# Side-chain recognition between a minibinder and a VCBS repeat-containing protein

Target, a VCBS repeat-containing protein from Sphingobacteriales bacterium UPWRP_1, or possibly one domain of it: MKTVLFYFAGMLNKNTATALFLLFTIAANPARIFAQEGPESISYDPNDPSNIVRQWEGPWNNNEGWTYWKGTMANNTATWLFDNNQGERRIGYDLNNDGRYERWQEELTLPGKPALQVYHWDYNQDGTDNTIAWAEAGNWIEKVWDANYDGLFDSWCSYTQPGCVQFIAASDCNLAEQKRAFDAAYKAYLEAQQGNATTQKYYYLLYQREDLIFKICKNINMR

Starting design, a 65-residue helical minibinder: MSELMERAKRAIRKIKNPVIRDYFLSQLKIFNGSITKEQAKRIVKLIEDNGGNPDFFELFDILFD

Co-folded model of the target and the binder:
């Protein structure tokens, strides 16, 4: 960990570091950014008319390529949805109205590919993700987490077995296999650069998954 | 399978917070056919035992198992 952080700090000028920081902040646990340009609508929960539901929506023009946004708030809980109208959605959940997402997700749809959902949790509410999980076409695939909350993903499980079985021993992690999976995902991501933004993001998220698992596997095997 | 899914939906509809309720209805639709009999039973039990105010993380964690 310290070696990677040192290289990033040592290799980046101030402007490059600022751009990289913004990307990590948005991807890890994006801060709530409100555009109050859409008209507010009010509705009442049909199950309990004392529950007032407030909604806002409208066009969105930001640096991340979103074209549409929607906010929904009730009972101190809010959701914020962003959509690029090219098959990508981002949805954040602020469960206690503190301006931070406790959970957020990315939903991507590409023609001819499984729908991809990537879920993010901030269980200790420190502003960074400590669990990430991937689902494809409604099936859970992989989960990684930071078991001791030190800011490093150190745990991994796969849904290809009954339940999500944690892989915590070196014998459970084949470094050569994980290197091949990482290399294949990286190659697919490079080839996706010829596609539109949603295609690039789809393969980035798959590459991110393999990158995280490979790093966990390397750490388990380090002596 | 469809009977268990309808029981889970009925339980989720009892969630008092409409934002959380609509969220879990949408997630159940995404994972259509992927949840097990045991997951459906755990969803129903968690919601009913908590009077329609289940812990959000506990409820979502059932979908992961």
């Amino acid at each position: 960990m310290k070696t990677v952080l040192f290289y990033f700090a040592g290799m980046l000028n101030k402007n490059t570091a600022t751009a990289l920081f913004l990307l990590f902040t948005i991807a890890a646990n994006p801060a709530r950014i409100f555009a109050q340009e859409g008209p507010e609508s009010i509705s009442y929960d049909p199950n309990d008319p004392s529950n007032i539901v407030r909604q806002w929506e409208g066009p969105w023009n930001n640096n991340e390529g979103w074209t549409y946004w929607k906010g929904t708030m009730a009972n101190n809980t809010a959701t914020w949805l962003f959509d690029n109208n090219q098959g990508e959605r981002r949805i954040g959940y602020d469960l206690n109205n503190d301006g931070r997402y406790e959970r957020w997700q990315e939903e991507l749809t590409l023609p001819g590919k499984p729908a991809l959902q990537v879920y993010h949790w901030d269980y200790n509410q420190d502003g960074t993700d400590n669990t990430i999980a991937w689902a494809e076409a409604g099936n859970w695939i992989e989960k990684v987490w930071d078991a001791n909350y030190d800011g490093l993903f150190d745990s991994w499980c796969s849904y290809t077995q009954p339940g999500c079985v944690q892989f915590i021993a070196a014998s459970d992690c084949n470094l050569a296999e994980q290197k091949r999976a990482f290399d294949a995902a990286y190659k697919a991501y490079l080839e996706a650069q010829q596609g539109n933004a949603t295609t690039q993001k789809y393969y980035y998220l798959l590459y991110q998954r393999e990158d995280l698992i490979f790093k966990i596997c390397k750490n388990i095997n380090m002596r | 399978m469809s009977e268990l899914m309808e029981r889970a939906k009925r339980a989720i509809r009892k969630i008092k917070n409409p934002v959380i309720r609509d969220y879990f209805l949408s997630q159940l639709k995404i994972f259509n056919g992927s949840i097990t009999k045991e997951q459906a039973k755990r969803i129903v039990k968690l919601i009913e035992d908590n009077g329609g105010n289940p812990d959000f993380f506990e409820l979502f964690d059932i979908l992961f198992d």

The site lay mostly on the target's strands, where aromatic residues (Tyr93, Tyr119, Trp121, Trp140) mixed with polar ones (Arg103, Gln105, Glu107). The binder's second helix stretched from target Asp45 and Ala74 to Gly138, while its fourth helix laid Phe56, Phe57, Phe60 and Phe64 between target Leu95 and Trp140. All structures and effects on binding described here come from computation, not experiment.

Each candidate was made from the working design, the best up to that point, and compared with it.

1. Y23F + F31W + F56Q came out far behind in the prediction, with no reliable placement on the target. The changes removed the binder's Tyr23 hydroxyl beside target Arg103 and Gln105, enlarged the ring resting on target Tyr119 and Trp140, and put a polar amide where a ring had met target Leu95. Their effects could not be separated.

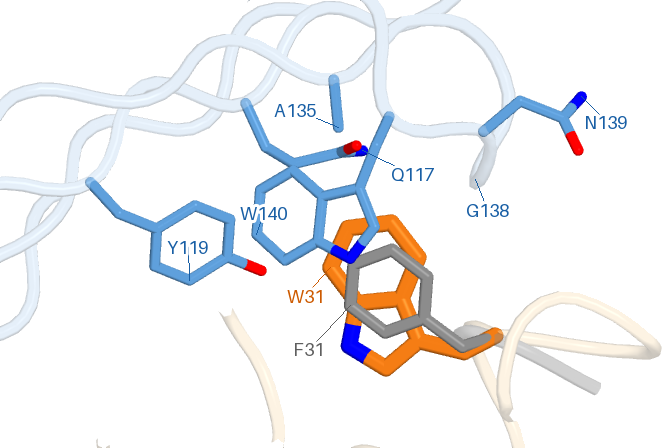
F31W near target Tyr119, Ala135, Gly138 and Trp140, with the old side chain gray, the new one orange and target residues blue. Each close-up shows one of several predicted models, with close polar atoms joined by dashes; the text counts only contacts that most of the models share.

2. With K16I + F56M + F64E, computed binding went down sharply, and the binder's position became uncertain. Its Lys16, in a loop, had made a backbone hydrogen bond to target Asn51, and its Phe64 had covered target Trp121 and Trp140. A carboxylate may have suited those rings poorly, though any of the changes could have contributed.

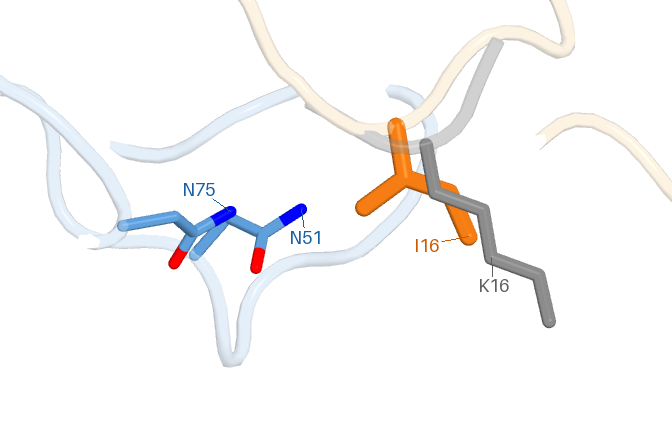
K16I, overlaid on the earlier design's pose, with target Asn51 and Asn75.

3. F56L was predicted to weaken binding and left no dependable model of the complex. The binder's Phe56 had lain against target Leu95 and Arg103. Leucine is also hydrophobic, so the loss suggested a need for the size or flat face of the ring, a shape that pairs well with arginine.

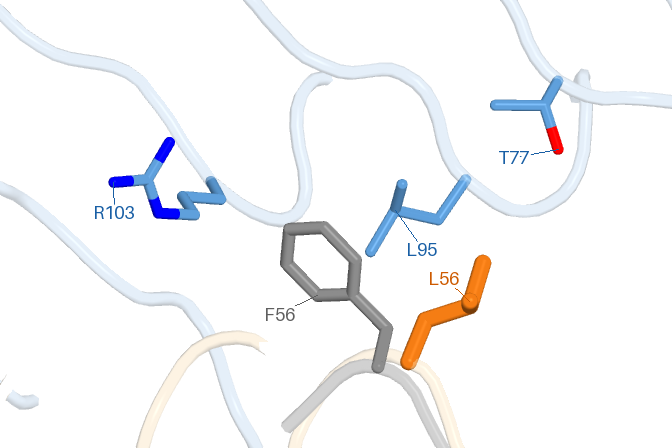
F56L with target Thr77, Leu95 and Arg103.

4. For N17P + P18T + F64Y, the predicted effect was negative, and the binding arrangement was unresolved. At the start of the second helix, the binder's Asn17 had hydrogen-bonded to target Thr77, and its Pro18 had nestled against target Val53 and Ala74. Shifting the proline may have disturbed this turn, but the hydroxyl added at binder position 64 was another possible cause.

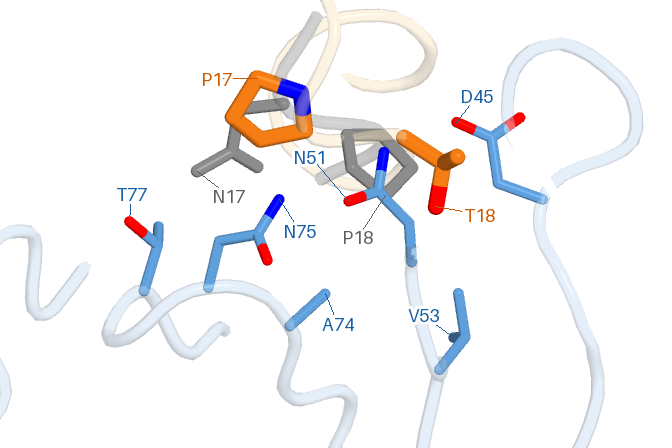
N17P + P18T, superimposed on the earlier design's pose, with target Asp45, Val53, Ala74 and Thr77.

5. F64M was predicted to strengthen binding greatly. Like the phenylalanine, the binder's Met64 rested on target Trp121 and Trp140 and made a backbone hydrogen bond to target Tyr159, but it also reached target Lys143. A flexible, sulfur-containing chain probably fitted the tryptophans better than a rigid ring. This candidate became the working design.

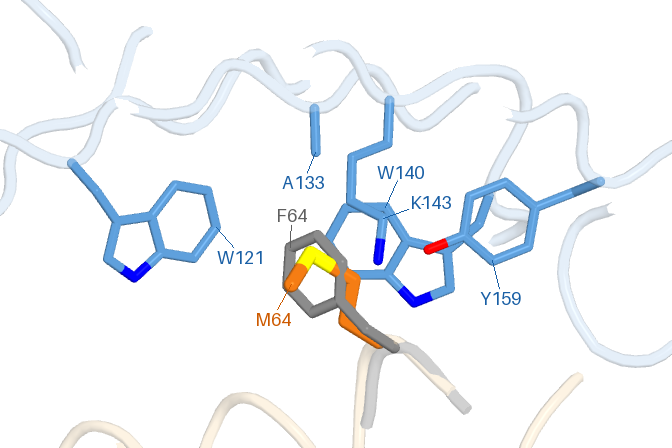
F64M with target Trp121, Trp140, Lys143 and Tyr159.

6. Predicted binding was much reduced by R21T + Y23W + L63Q. Replacing the binder's Arg21 removed its salt bridge to target Asp45. Binder Trp23 kept target Tyr93 and Gln105 but lost Arg103, while binder Gln63 retained a backbone hydrogen bond to target Trp140 and added packing there. The missing charge pair was a plausible cause, though never tested alone.

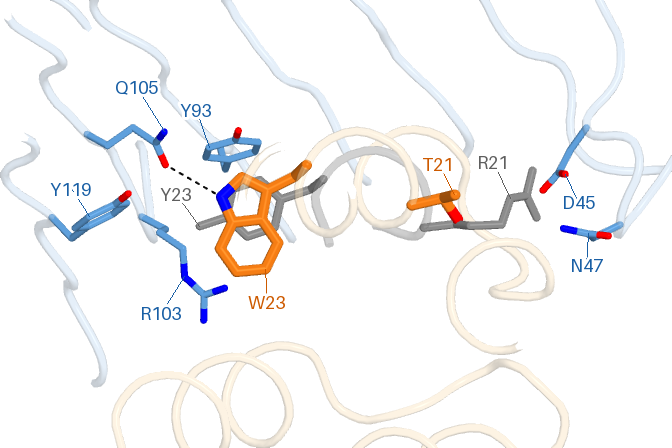
Y23W + R21T with target Asp45, Tyr93, Arg103 and Gln105.

7. K16R + Q27F + F31I sent computed binding steeply down, and no trustworthy complex emerged. The loop kept its positive charge, but the binder's second helix lost both the Gln27 amide that hydrogen-bonded to target Tyr119 and the Phe31 ring that covered it. Altering these neighbours together may have undone the fit around that tyrosine.

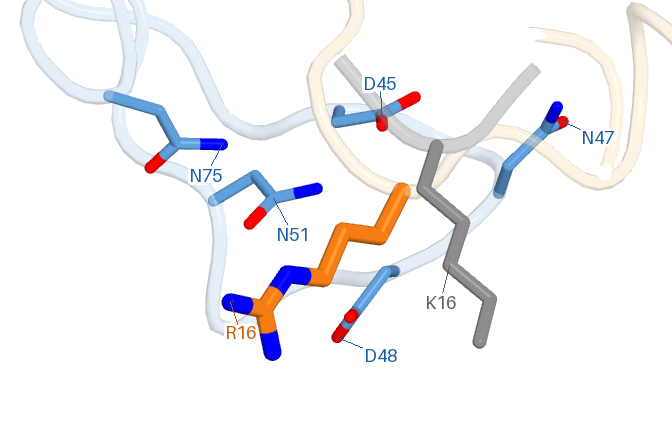
K16R, laid onto the earlier design's pose, with target Asp45, Asn47, Asp48 and Asn51.

8. S2E + R13E + Q27N finished far behind in the prediction. Binder position 2 stayed clear of the target, and position 13 kept its backbone hydrogen bond to target Asn47. The shorter binder Asn27 still hydrogen-bonded to target Tyr119 but no longer lay against it. That loss may have mattered, as may the added negative charge facing a target loop containing aspartates.

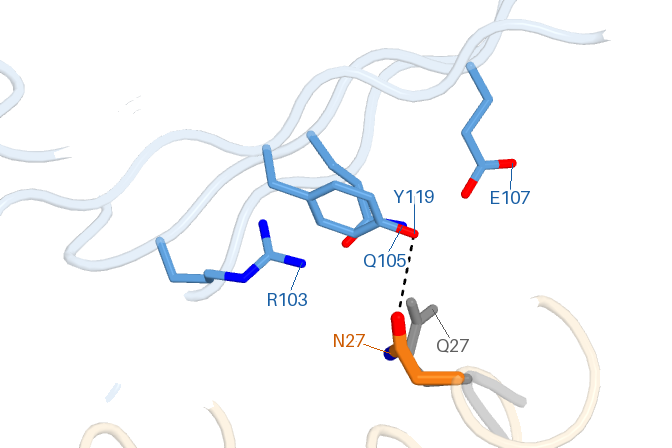
Q27N with target Arg103, Gln105, Glu107 and Tyr119.

9. The predicted effect of I30M was negative. The binder's Ile30, on the second helix, only grazed target Glu107, Gln117, Tyr119 and Gly138 in the working design, whereas methionine settled against Gln117. The firmer contact did not explain the decline.

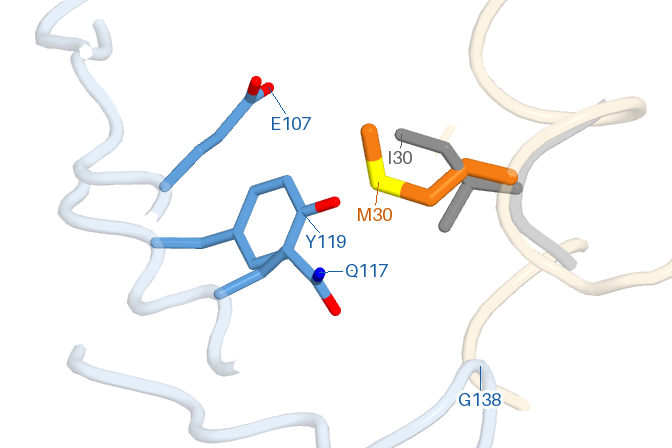
I30M with target Glu107, Gln117, Tyr119 and Gly138.

10. N17L + F31W + F56M was predicted to weaken binding severely, leaving the binder's placement in doubt. Leucine could not reproduce the binder's side-chain hydrogen bonding at target Thr77, and tryptophan may have crowded target Ala135 and Gly138. Losing the binder's Phe56 ring echoed candidate 3, without showing which change was responsible here.

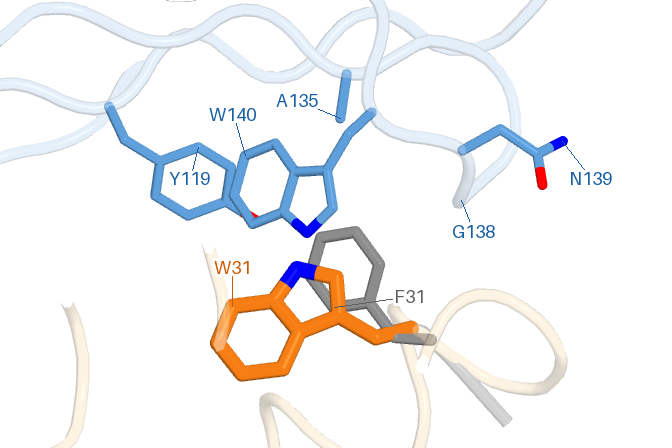
F31W with target Tyr119, Ala135, Gly138 and Trp140.

11. P18K left predicted binding essentially unchanged. The binder's Lys18 still touched target Val53 and gave up packing on Asn51 and Ala74. Unlike proline, it had a backbone NH to offer, and its backbone hydrogen-bonded to target Asp45. With nearby contacts also reshuffled, gains and losses seemed to cancel, and the working design kept Pro18.

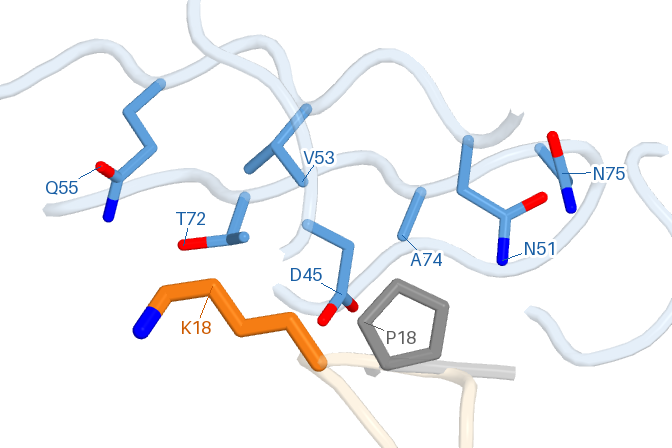
P18K with target Asp45, Asn51, Val53 and Ala74.

12. Computed binding went far down with K16V + V19L + D65L, and the model gave no settled orientation. The binder's Val19 had fitted against target Thr72, Met73, Ala74, Thr77 and Thr79, where leucine may have been too long. However, the binder's loop also lost Lys16, and its terminal Asp65, which had no lasting target contact, lost its side-chain charge.

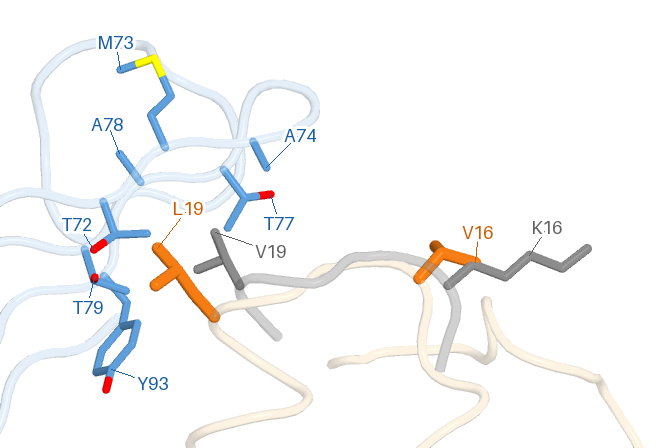
V19L + K16V, overlaid on the earlier design's pose, with target Thr72, Met73, Ala74, Thr77 and Thr79.

13. I20M + F57D + F60W came out ahead in the prediction. Binder position 20 traded packing on target Thr77 for a backbone hydrogen bond to target Tyr93. Binder Asp57 gave up the old ring's contacts with target Leu95, Glu102 and Trp121, kept Tyr123, and formed a salt bridge with Arg103. Binder Trp60 offered a broader ring to the same target Tyr119, Trp121 and Trp140. Nearby, binder Gln27 gained a hydrogen bond to target Gln105, while binder Tyr23 lost its bond to Arg103. No change could be credited alone, and all three entered the working design.

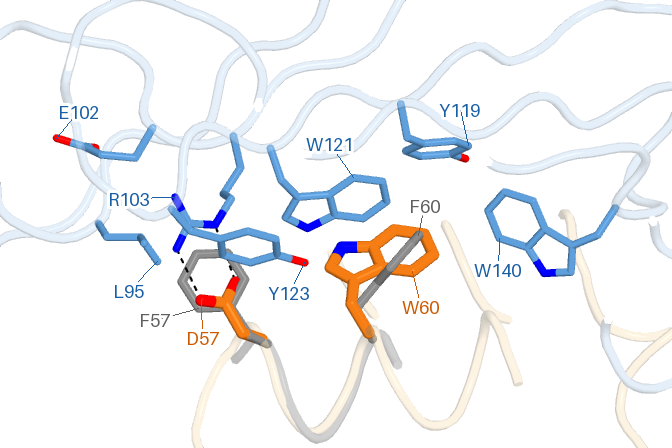
F57D + F60W with target Arg103, Tyr119, Trp121, Tyr123 and Trp140.

14. Q27R greatly reduced predicted binding. The binder's Arg27 formed a salt bridge with target Glu107 and still hydrogen-bonded to Tyr119, but lost the packing on that ring and the bond to Gln105. Binder Met20 also lost its bond to target Tyr93. The new charge pair apparently could not repay the loss of glutamine's close fit.

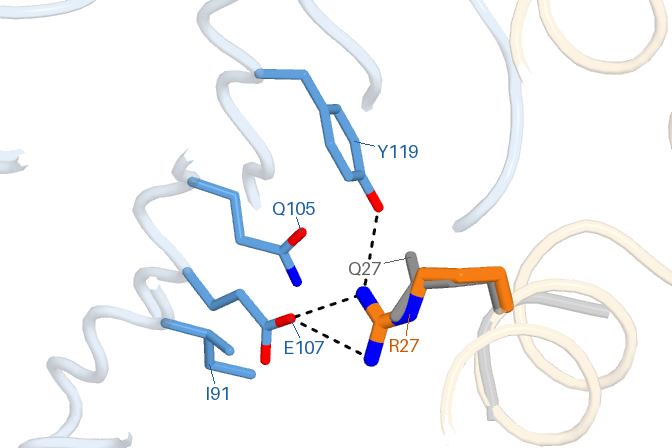
Q27R with target Ile91, Gln105, Glu107 and Tyr119.

15. K16M + I30V + L63G had a strongly negative predicted effect and yielded no credible pose. Besides removing the loop's lysine, it trimmed the binder's lightly engaged Ile30 and placed glycine where the binder's backbone hydrogen-bonded to target Trp140. Glycine may have loosened the fourth helix, but the cause remained open.

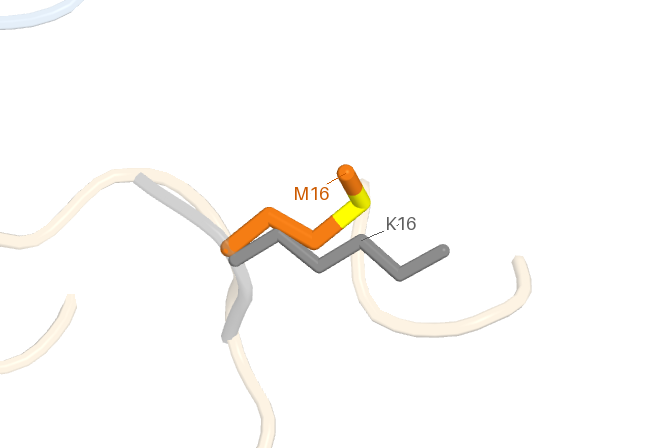
K16M, laid onto the earlier design's pose, with no target residue near enough to be drawn.

16. Predicted binding was improved by E6K + S26Y + V44I. The binder's Ser26, on the second helix, had made no lasting contact, whereas Tyr26 lay against target Ile91 and Glu107 and hydrogen-bonded to Arg89 and Glu107. Binder Tyr23 gained target Ile91 but lost Gln105. Binder positions 6 and 44 stayed off the interface, so the tyrosine was the likeliest source of the gain, although it was not isolated. All three changes were carried forward.

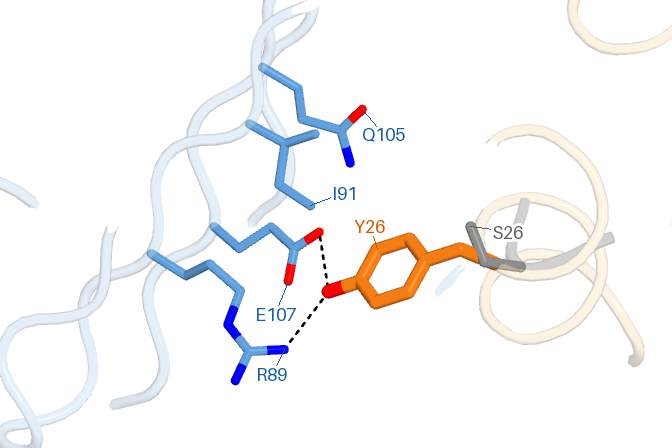
S26Y with target Arg89, Ile91, Gln105 and Glu107.

17. With K16L, computed binding went down. The binder's backbone hydrogen bond to target Asn51 survived, but binder Val19 and Met20 gained contact with target Thr77, and lost packing and a backbone bond, respectively, at Tyr93. Lysine may have helped position the loop indirectly. Every earlier replacement of it had also fared worse, though always alongside other changes.

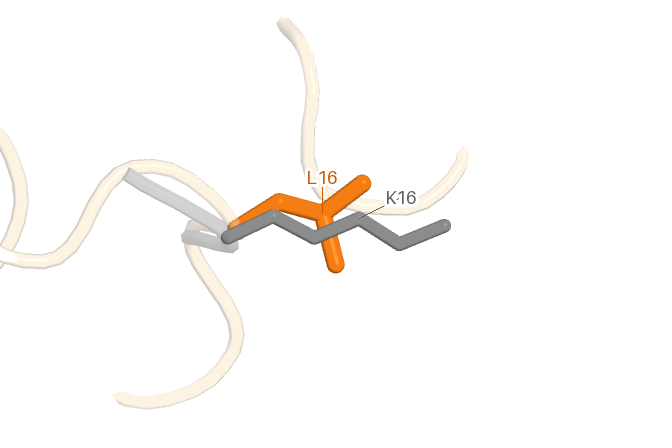
K16L, with no target residue close enough to be shown.

18. Q27Y was predicted to weaken binding markedly. The binder's Tyr27 left target Gln105 and Tyr119 for a hydrogen bond and packing with Trp140, and binder Val19 lost target Thr72, Met73 and Ala74. The bulky ring probably displaced the helix, again suggesting that glutamine's size and amide suited this spot.

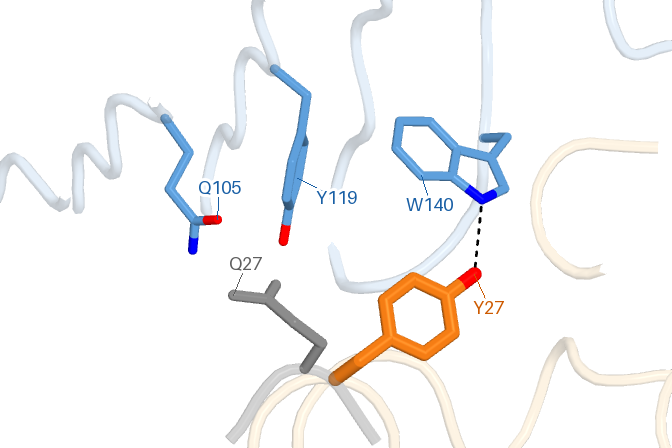
Q27Y with target Gln105, Tyr119 and Trp140.

The best design overall was candidate 16, carrying E6K + I20M + S26Y + V44I + F57D + F60W + F64M. It came out far ahead of the start in the prediction, with a confidently modelled interface.

Final design: MSELMKRAKRAIRKIKNPVMRDYFLYQLKIFNGSITKEQAKRIIKLIEDNGGNPDFDELWDILMD

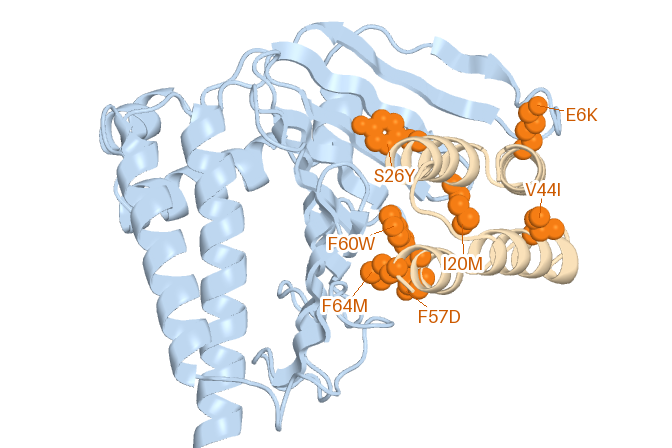
The whole final complex, with the target pale blue, the binder pale orange and side chains that differ from the start as orange spheres.

The predictions favored a binder that covered the target's aromatic surface while pairing precisely with its polar groups. Single changes gave the clearest evidence: flexible methionine at binder position 64 against target Trp121 and Trp140, phenylalanine at 56 beside target Leu95 and Arg103, glutamine at 27 between target Gln105 and Tyr119, and lysine at 16 in the loop. Position 18 accepted either proline or lysine.

Combined changes supported, less directly, tyrosine at binder position 26 for target Arg89, Ile91 and Glu107, aspartate at 57 for target Arg103, tryptophan at 60 over the aromatic cluster, and methionine at 20 by target Tyr93. The binder's Asn17, small Val19, salt-bridging Arg21 and aromatic Tyr23 and Phe31 persisted at the interface, though none was varied alone.

The predictions disfavored arginine or tyrosine at binder position 27, leucine at 16 or 56, and methionine at 30. A new contact, even a salt bridge, was no guarantee of stronger predicted binding, particularly when it displaced contacts already in place.